Our starting design is a 76-residue minibinder that lays a loop and the face of a small beta sheet against its target, the ATP-dependent dethiobiotin synthetase BioD from Bacteroidota. Every structure and every effect on binding here is computed, and none is measured.

The target sequence is: MEKIFVTGIGTGIGKTFVSAIIAKALNADYWKPIQAGFEDGTDSEWVSRWLKESGSVIHPEVYRLTKPASPHIAAREEGITIDIQHIRQRIPNINRTLLIEGAGGLLVPLNNTTFVADLIKALDAKVILVSRNYLGSINHSLLTARVCRELQIPVIGWVFNDQYLDYEDEIVQWSNFPRIASIPYSDNVNGTFINSQAAAISKQLKELL

The starting binder is: MIDVDELLKPDPDHPGVTSGALYLEKDGERYNVYTYYSALKKAYILVILNDGESVEVEFDKYDAAKVREIIEEVIR

Modelled complex:
Amino acid sequence: MEKIFVTGIGTGIGKTFVSAIIAKALNADYWKPIQAGFEDGTDSEWVSRWLKESGSVIHPEVYRLTKPASPHIAAREEGITIDIQHIRQRIPNINRTLLIEGAGGLLVPLNNTTFVADLIKALDAKVILVSRNYLGSINHSLLTARVCRELQIPVIGWVFNDQYLDYEDEIVQWSNFPRIASIPYSDNVNGTFINSQAAAISKQLKELL
Amino acid sequence: MIDVDELLKPDPDHPGVTSGALYLEKDGERYNVYTYYSALKKAYILVILNDGESVEVEFDKYDAAKVREIIEEVIR
Repeated sequence: MEKIFVTGIGTGIGKTFVSAIIAKALNADYWKPIQAGFEDGTDSEWVSRWLKESGSVIHPEVYRLTKPASPHIAAREEGITIDIQHIRQRIPNINRTLLIEGAGGLLVPLNNTTFVADLIKALDAKVILVSRNYLGSINHSLLTARVCRELQIPVIGWVFNDQYLDYEDEIVQWSNFPRIASIPYSDNVNGTFINSQAAAISKQLKELL
Repeated sequence: MIDVDELLKPDPDHPGVTSGALYLEKDGERYNVYTYYSALKKAYILVILNDGESVEVEFDKYDAAKVREIIEEVIR
């Protein structure tokens, strides 16, 4: 079973809909092990809606935390500590590729001693990095890439989300991680958009696995 | 009859930690079912996810008959 972990340069950069596109392209199942905050629905609910007619299974979270905050804060509010070994023990037992969506970026704390990066290593996963254009995003992209190299995290490549400009080539060059795809902006993200983008990126994505 | 053995009882001392998952298909619809204990509500929560929408049901006593009853009522 191949495990692919989607993380990125920050929060609010579109990791969930990029995850749906990748899961469709690879005919993969989807798993978000840590959900913090679900007042407006969970990421799993969105992916389930977008992948409705696929064969992909949407696997339940391991931690379903009420507070929309950093995972370690949300867990603290519930009186628990997130345990990476417990997450590893709950990996779905499947014969398909498993696409795993992270929480924020690589150095998001899960507890007092561990970060998302430690979870990625514990899951023995390869990483896809999501970047989005905003003021400061080049710096955040290069910082993320540097953390991956320092921690020897295997990176498949970049997915650049929505209205990204010419900066993609510079990020690819400076990080020395390849471009998987550039996803165009859309006012109407739905299953049709997901399907079209999955088809567009499938060949390049599979060549880089 | 729906087999709920995969929905292990959540531990109230670890609220928000989910049970195992039950995957169901009925009449062409797919359902993902799991449970957890909510410290805020002081109750068990059964979640059924179908087609991007979830139904949450609170209940006080965790046993297989009650869990099955809830699932059957929701996916009827």

The binder's loop runs alongside the target's backbone, with Gly16 hydrogen bonding to target Arg64, and Thr18 to target Glu61, Val62 and Arg90. From the sheet, Tyr23 rests on target Val57, His59 and Pro60, while Tyr34, Tyr36 and Glu56 gather around target Arg64. In another loop, binder Asp51 and Gly52 meet the target near Ser48 and Lys52. We compare each step with the best design so far, which we call the reference.

Computationally, the binder carrying G20N compares favorably with the start. Glycine at this loop position only grazes target Arg90, whereas asparagine hydrogen bonds to it. An amide oxygen is a natural acceptor for arginine, which plausibly explains the gain. This variant becomes the reference.

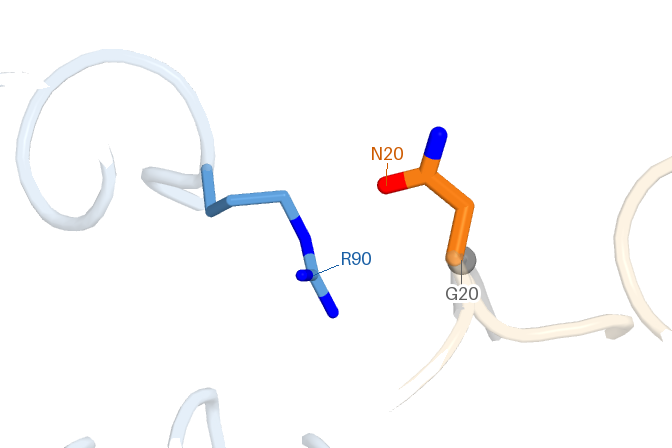
G20N beside target Arg90, with the old side chain in gray, the new one in orange and the target in blue. Dashes in these pictures mark polar contacts in a single prediction; the description keeps to bonds found in a majority of the models.

After V17I+A21W+Y23W, the binder is expected to bind far more loosely. In the reference, loop residues Val17 and Ala21 lie against target Tyr63 and Pro60, respectively, and Tyr23, on the first strand, hydrogen bonds to target His59. The variant cannot be placed reliably. Two tryptophans may overcrowd the area around Pro60, though we cannot single out an edit, and we keep none.

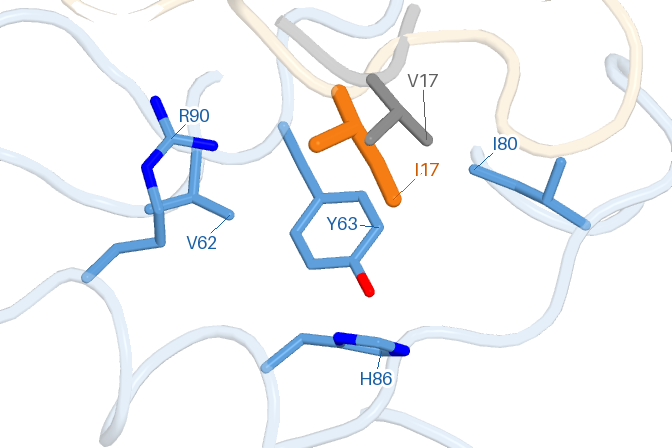
V17I among target Val62, Tyr63, Ile80, His86 and Arg90.

Y34W+Y36R, on the binder's second strand, is predicted to weaken binding greatly. Tyr34 covers target Pro60 and hydrogen bonds to Glu61 and Arg64, and Tyr36 leans on that same arginine. With both replaced, no dependable binding mode emerges. Tryptophan lacks the tyrosine hydroxyl, and a new arginine could repel target Arg64. The reference stands.

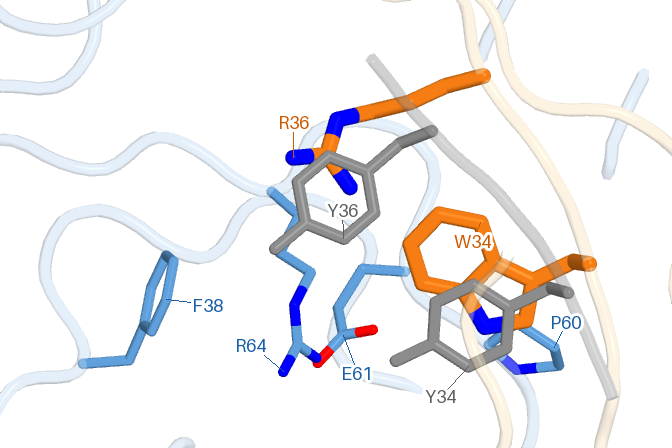
Y34W+Y36R with target Phe38, Pro60, Glu61 and Arg64.

When you put N20M into the binder, predicted affinity falls sharply. Methionine cannot reproduce the loop asparagine's hydrogen bond to target Arg90, and the binder's position becomes uncertain. Yet glycine also lacks that bond and still docks, so the long, nonpolar side chain probably brings a penalty of its own. We keep Asn20.

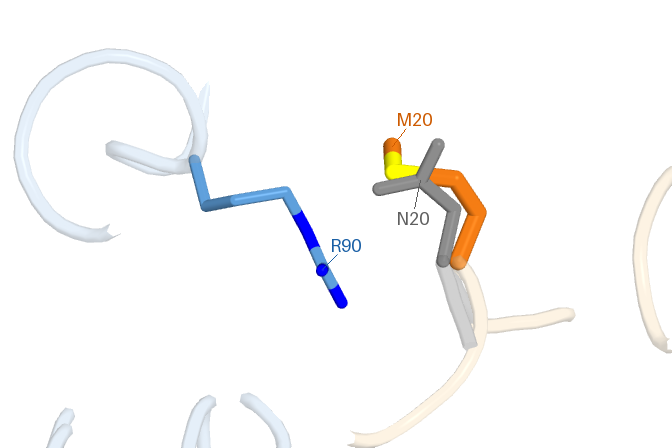
N20M next to target Arg90.

With G16S+A21L+L40S, all in binder loops, interaction with the target is expected to be disfavored. Ser16 preserves the backbone bond to target Arg64 and adds contacts with Leu65 and Glu78. Leu21 still meets target Pro60, and Ser40, like the leucine before it, only brushes target Thr66. However, binder Tyr23 loses its hydrogen bond to target His59 and its contact with Pro60, perhaps because the larger Leu21 displaces it. The new contacts seem to come at a cost elsewhere, and we drop these edits.

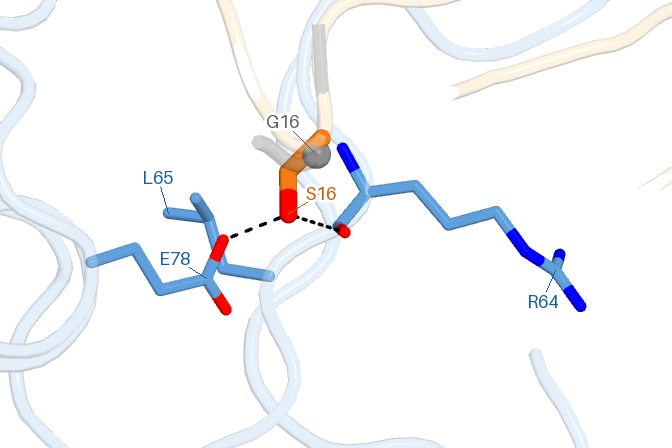
G16S with target Arg64, Leu65 and Glu78.

In the calculation, the binder carrying P15R+G16I+Y23S compares very unfavorably with the reference. Loop residue Pro15 normally nestles against target Glu78 and Ile80, and Gly16 pairs with the backbone of target Arg64. The variant has no trustworthy placement. Replacing proline and glycine could reshape the loop, while serine removes the ring that covers target Val57 and His59. Nothing carries forward.

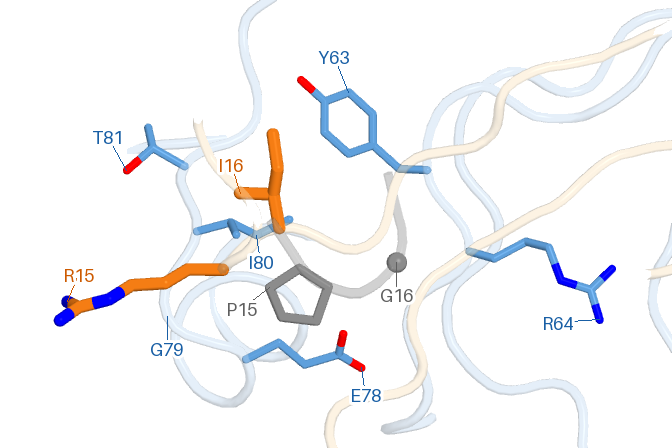
P15R+G16I, laid onto the reference pose, near target Tyr63, Arg64, Glu78 and Ile80.

After R30Y, the binder is predicted to hold on more loosely. Arg30 reaches from the second strand to hydrogen bond with the backbone of target Gly55, but tyrosine finds no lasting contact. A long, flexible donor appears better suited to this target loop than a rigid ring, and Arg30 stays.

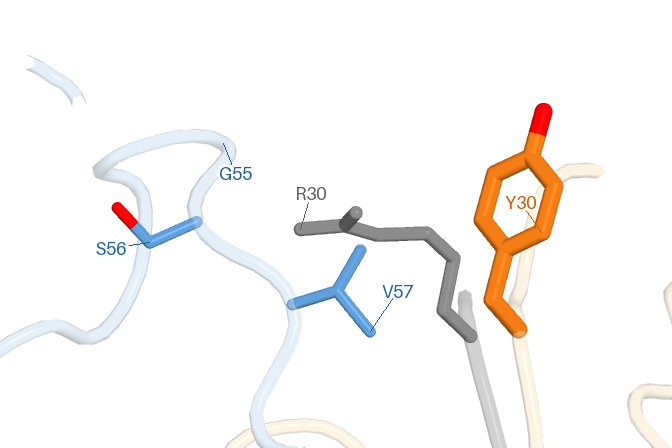
R30Y facing target Gly55, Ser56 and Val57.

T18S, in the binder's loop, weakens predicted binding severely. Thr18 hydrogen bonds to target Glu61, Val62 and Arg90 and fits against Val62 and Arg64. Serine retains the hydroxyl and lacks only a methyl group, yet no convincing complex forms. That methyl may both fill space and hold the hydroxyl in the right direction. We retain threonine.

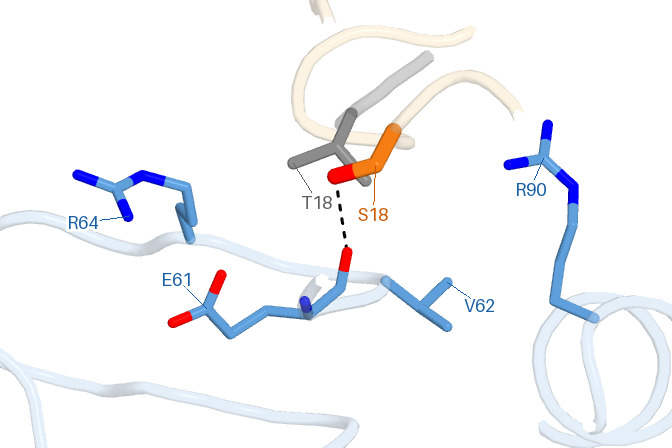
T18S amid target Glu61, Val62, Arg64 and Arg90.

Put G52Y into the binder, and modelled affinity drops steeply. The backbone of Gly52 hydrogen bonds to Ser48 and Arg49 on a target helix, whereas the tyrosine variant has no clear docking position. Such a close approach may leave no room for a ring, or the loop may need a backbone shape that favors glycine. The reference is unchanged.

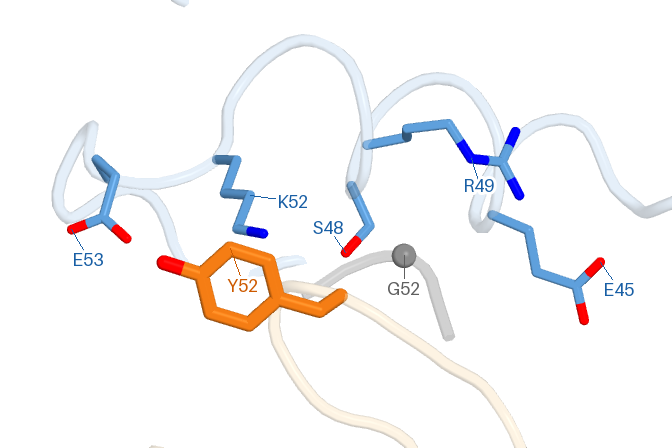
G52Y, laid onto the reference pose, near target Glu45, Ser48, Arg49 and Lys52.

With N32L+L40Y+L49N, interaction with the target is predicted to be favored. On the second strand, position 32 trades a hydrogen bond to the backbone of target Ile58 for nonpolar contact with Pro60. In the loop, Tyr40 settles against target Thr66 and Glu77, where leucine hardly reaches Thr66. Position 49, on the third strand, remains marginal near target Glu45. Elsewhere, binder Ala39 engages target Glu78, and Asn20 loses its bond to target Arg90. Better packing is a reasonable explanation, but the credit cannot be divided. All three edits enter the reference.

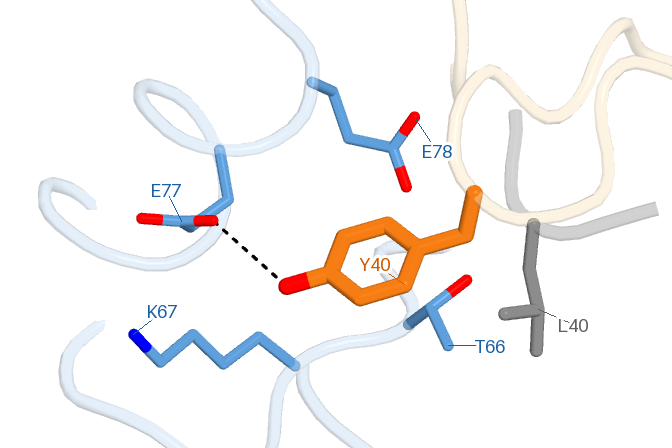
L40Y with target Thr66, Lys67, Glu77 and Glu78.

Computationally, the binder carrying L32V+A39L binds better than this new reference. The smaller Val32, a residue well suited to strands, still touches target Pro60. Leu39 lies against target Glu78, without the backbone hydrogen bond that alanine makes. Binder Thr18 gains packing against target Val62 and Arg64, and Asn20 recovers its bond to target Arg90, although other contacts lapse, including binder Tyr34 to target Glu61 and binder Tyr40 to target Thr66. Together the edits may seat the loop more snugly, and both carry forward.

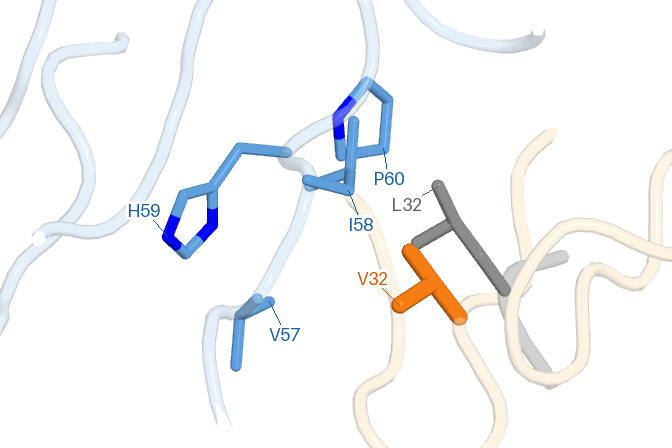
L32V beside target Val57, Ile58, His59 and Pro60.

After S19E+Y34E, binding is expected to be much looser. Ser19 bonds to target Arg90 through its backbone, and Tyr34 spans target Pro60 and Arg64. Glutamates near arginines sound attractive, but the variant finds no reliable fit. One possible reason is that a carboxylate cannot replace a ring lying over proline. We keep neither edit.

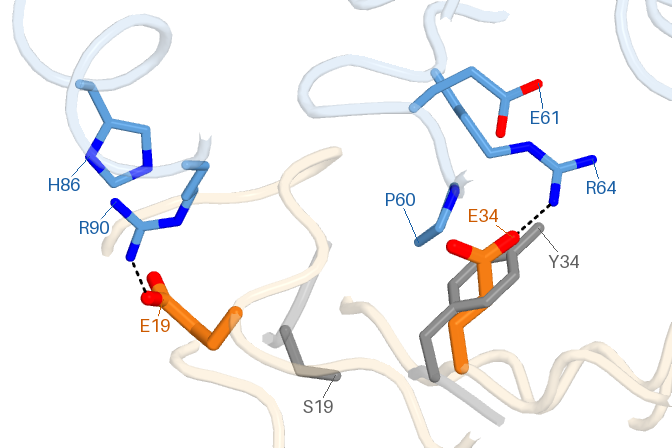
S19E+Y34E with target Pro60, Glu61, Arg64, His86 and Arg90.

P15G+V32T+D51N, spread over two loops and the second strand, greatly weakens computed binding. Gly15 all but loses proline's contact with target Glu78 and Ile80. Thr32 stays on target Pro60, but brings a hydroxyl to a nonpolar contact. Asn51 remains against target Lys52 while giving up the bond to the backbone of Glu53. These costs may add up, and the reference holds.

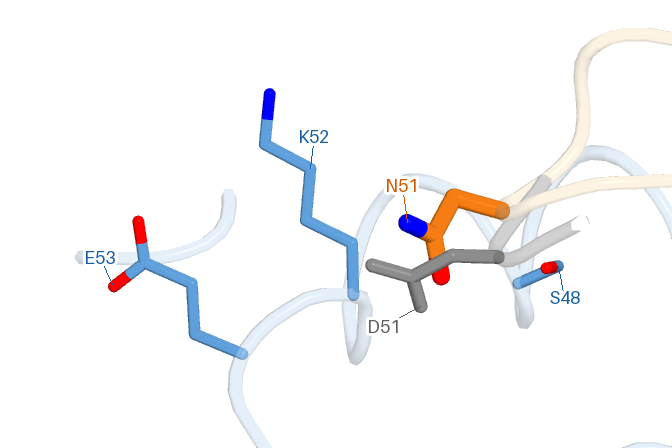
The D51N part of this variant, near target Ser48, Lys52 and Glu53.

When you introduce P15Y+Y34L, expected affinity falls a long way. Pro15 fits against target Glu78 and Ile80, and Tyr34 hydrogen bonds to target Arg64, but the variant's placement is too uncertain to give new contacts. Tyrosine lacks proline's backbone constraint, and leucine has neither ring nor hydroxyl, so either could matter. Both are set aside.

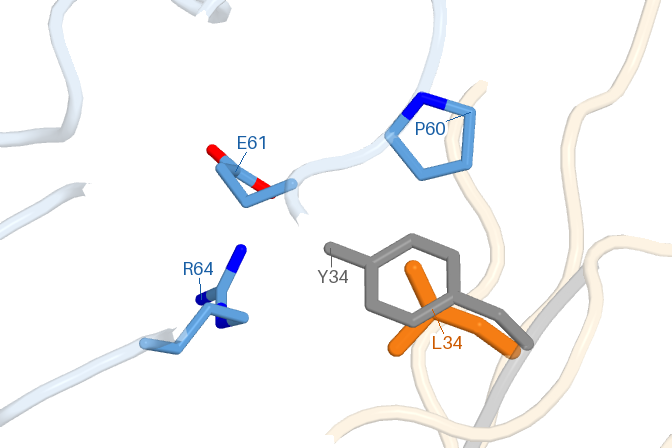
Y34L with target Pro60, Glu61 and Arg64.

With R30V+V32M+L39F, the modelled interaction is strongly disfavored. Val30 loses arginine's hold on target Gly55, Met32 spreads from target Pro60 onto His59, and Phe39 keeps the contact with target Glu78. Meanwhile, binder Tyr23 and Tyr34 lose their packing against target His59 and Arg64, respectively. Methionine may be intruding on its neighbors, compounding the loss at position 30. We stay with the reference.

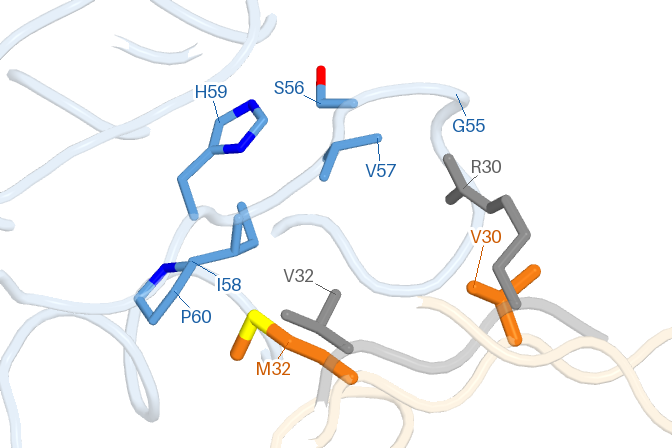
R30V+V32M along the target stretch from Gly55 to Pro60.

By computation, the binder carrying D51N alone compares unfavorably with the reference. Asp51 lies against target Lys52 and bonds to the backbone of Glu53, while asparagine merely skims target Ser48 and Lys52. The negative charge probably helps hold this loop near the lysine, and we keep it. The loss is smaller than with P15G+V32T+D51N, suggesting that at least one of those other edits also hurts.

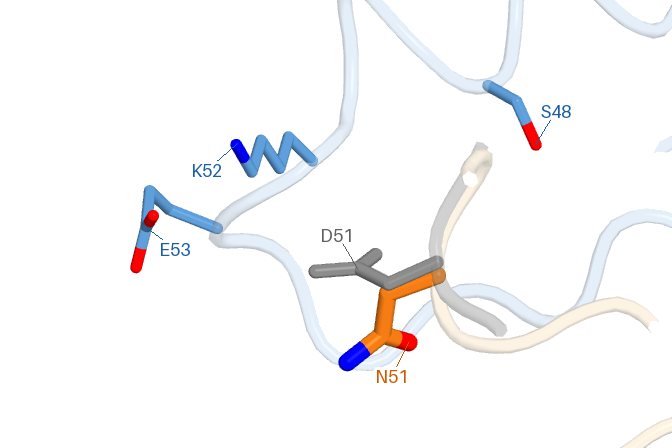
D51N on its own, with target Ser48, Lys52 and Glu53.

After Y34W, the binder is predicted to bind less tightly. Tryptophan still covers target Pro60 but gives up tyrosine's packing and hydrogen bond with Arg64. Binder Pro15 also slips off target Glu78 and Ile80, so the larger ring may shift the whole binder. This is milder than Y34W+Y36R, though the references differ. Tyr34 stays.

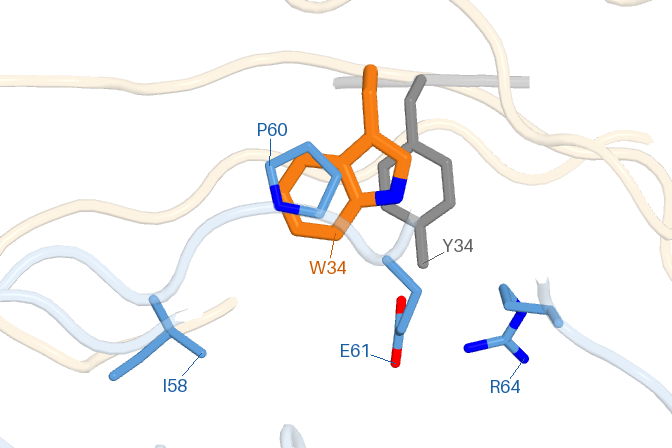
Y34W with target Ile58, Pro60, Glu61 and Arg64.

The best design overall is therefore the start with G20N+N32V+A39L+L40Y+L49N. It has a confidently modelled interface and is predicted to bind far better than the start.

Its sequence is: MIDVDELLKPDPDHPGVTSNALYLEKDGERYVVYTYYSLYKKAYILVINNDGESVEVEFDKYDAAKVREIIEEVIR

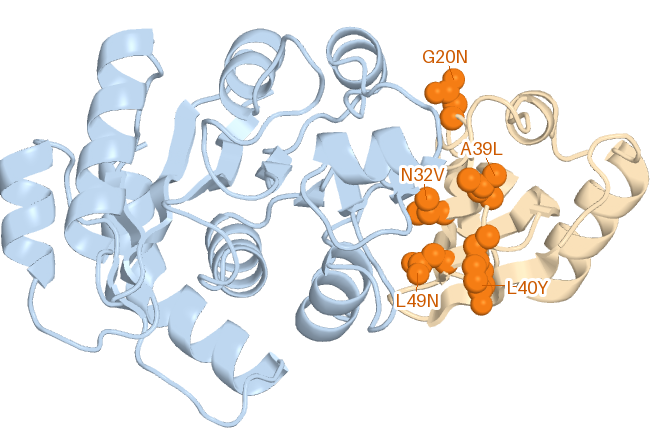
The final complex, with the target in pale blue, the binder in pale orange and the side chains that differ from the start as orange spheres.

So what does this target want from a binder? The predictions favor a loop that follows the target backbone from Glu61 to Arg64, with threonine at binder position 18 and a compact hydrogen bond acceptor, asparagine, at 20 facing target Arg90. On the sheet, they favor Tyr34, whose ring and hydroxyl serve target Pro60 and Arg64, and Arg30, which reaches the target backbone at Gly55. Near target Ser48 and Lys52, they favor a negative charge at binder position 51 and glycine at 52.

With evidence only from combined edits, they also favor keeping binder Pro15, Ala21, Tyr23 and Tyr36, with a modest nonpolar side chain at 32 against target Pro60 and leucine at 39 beside target Glu78. They argue against bulk at positions 20 and 52, crowding around target Pro60, and trusting a swap because it looks conservative: T18S, D51N and Y34W each lower predicted binding on their own.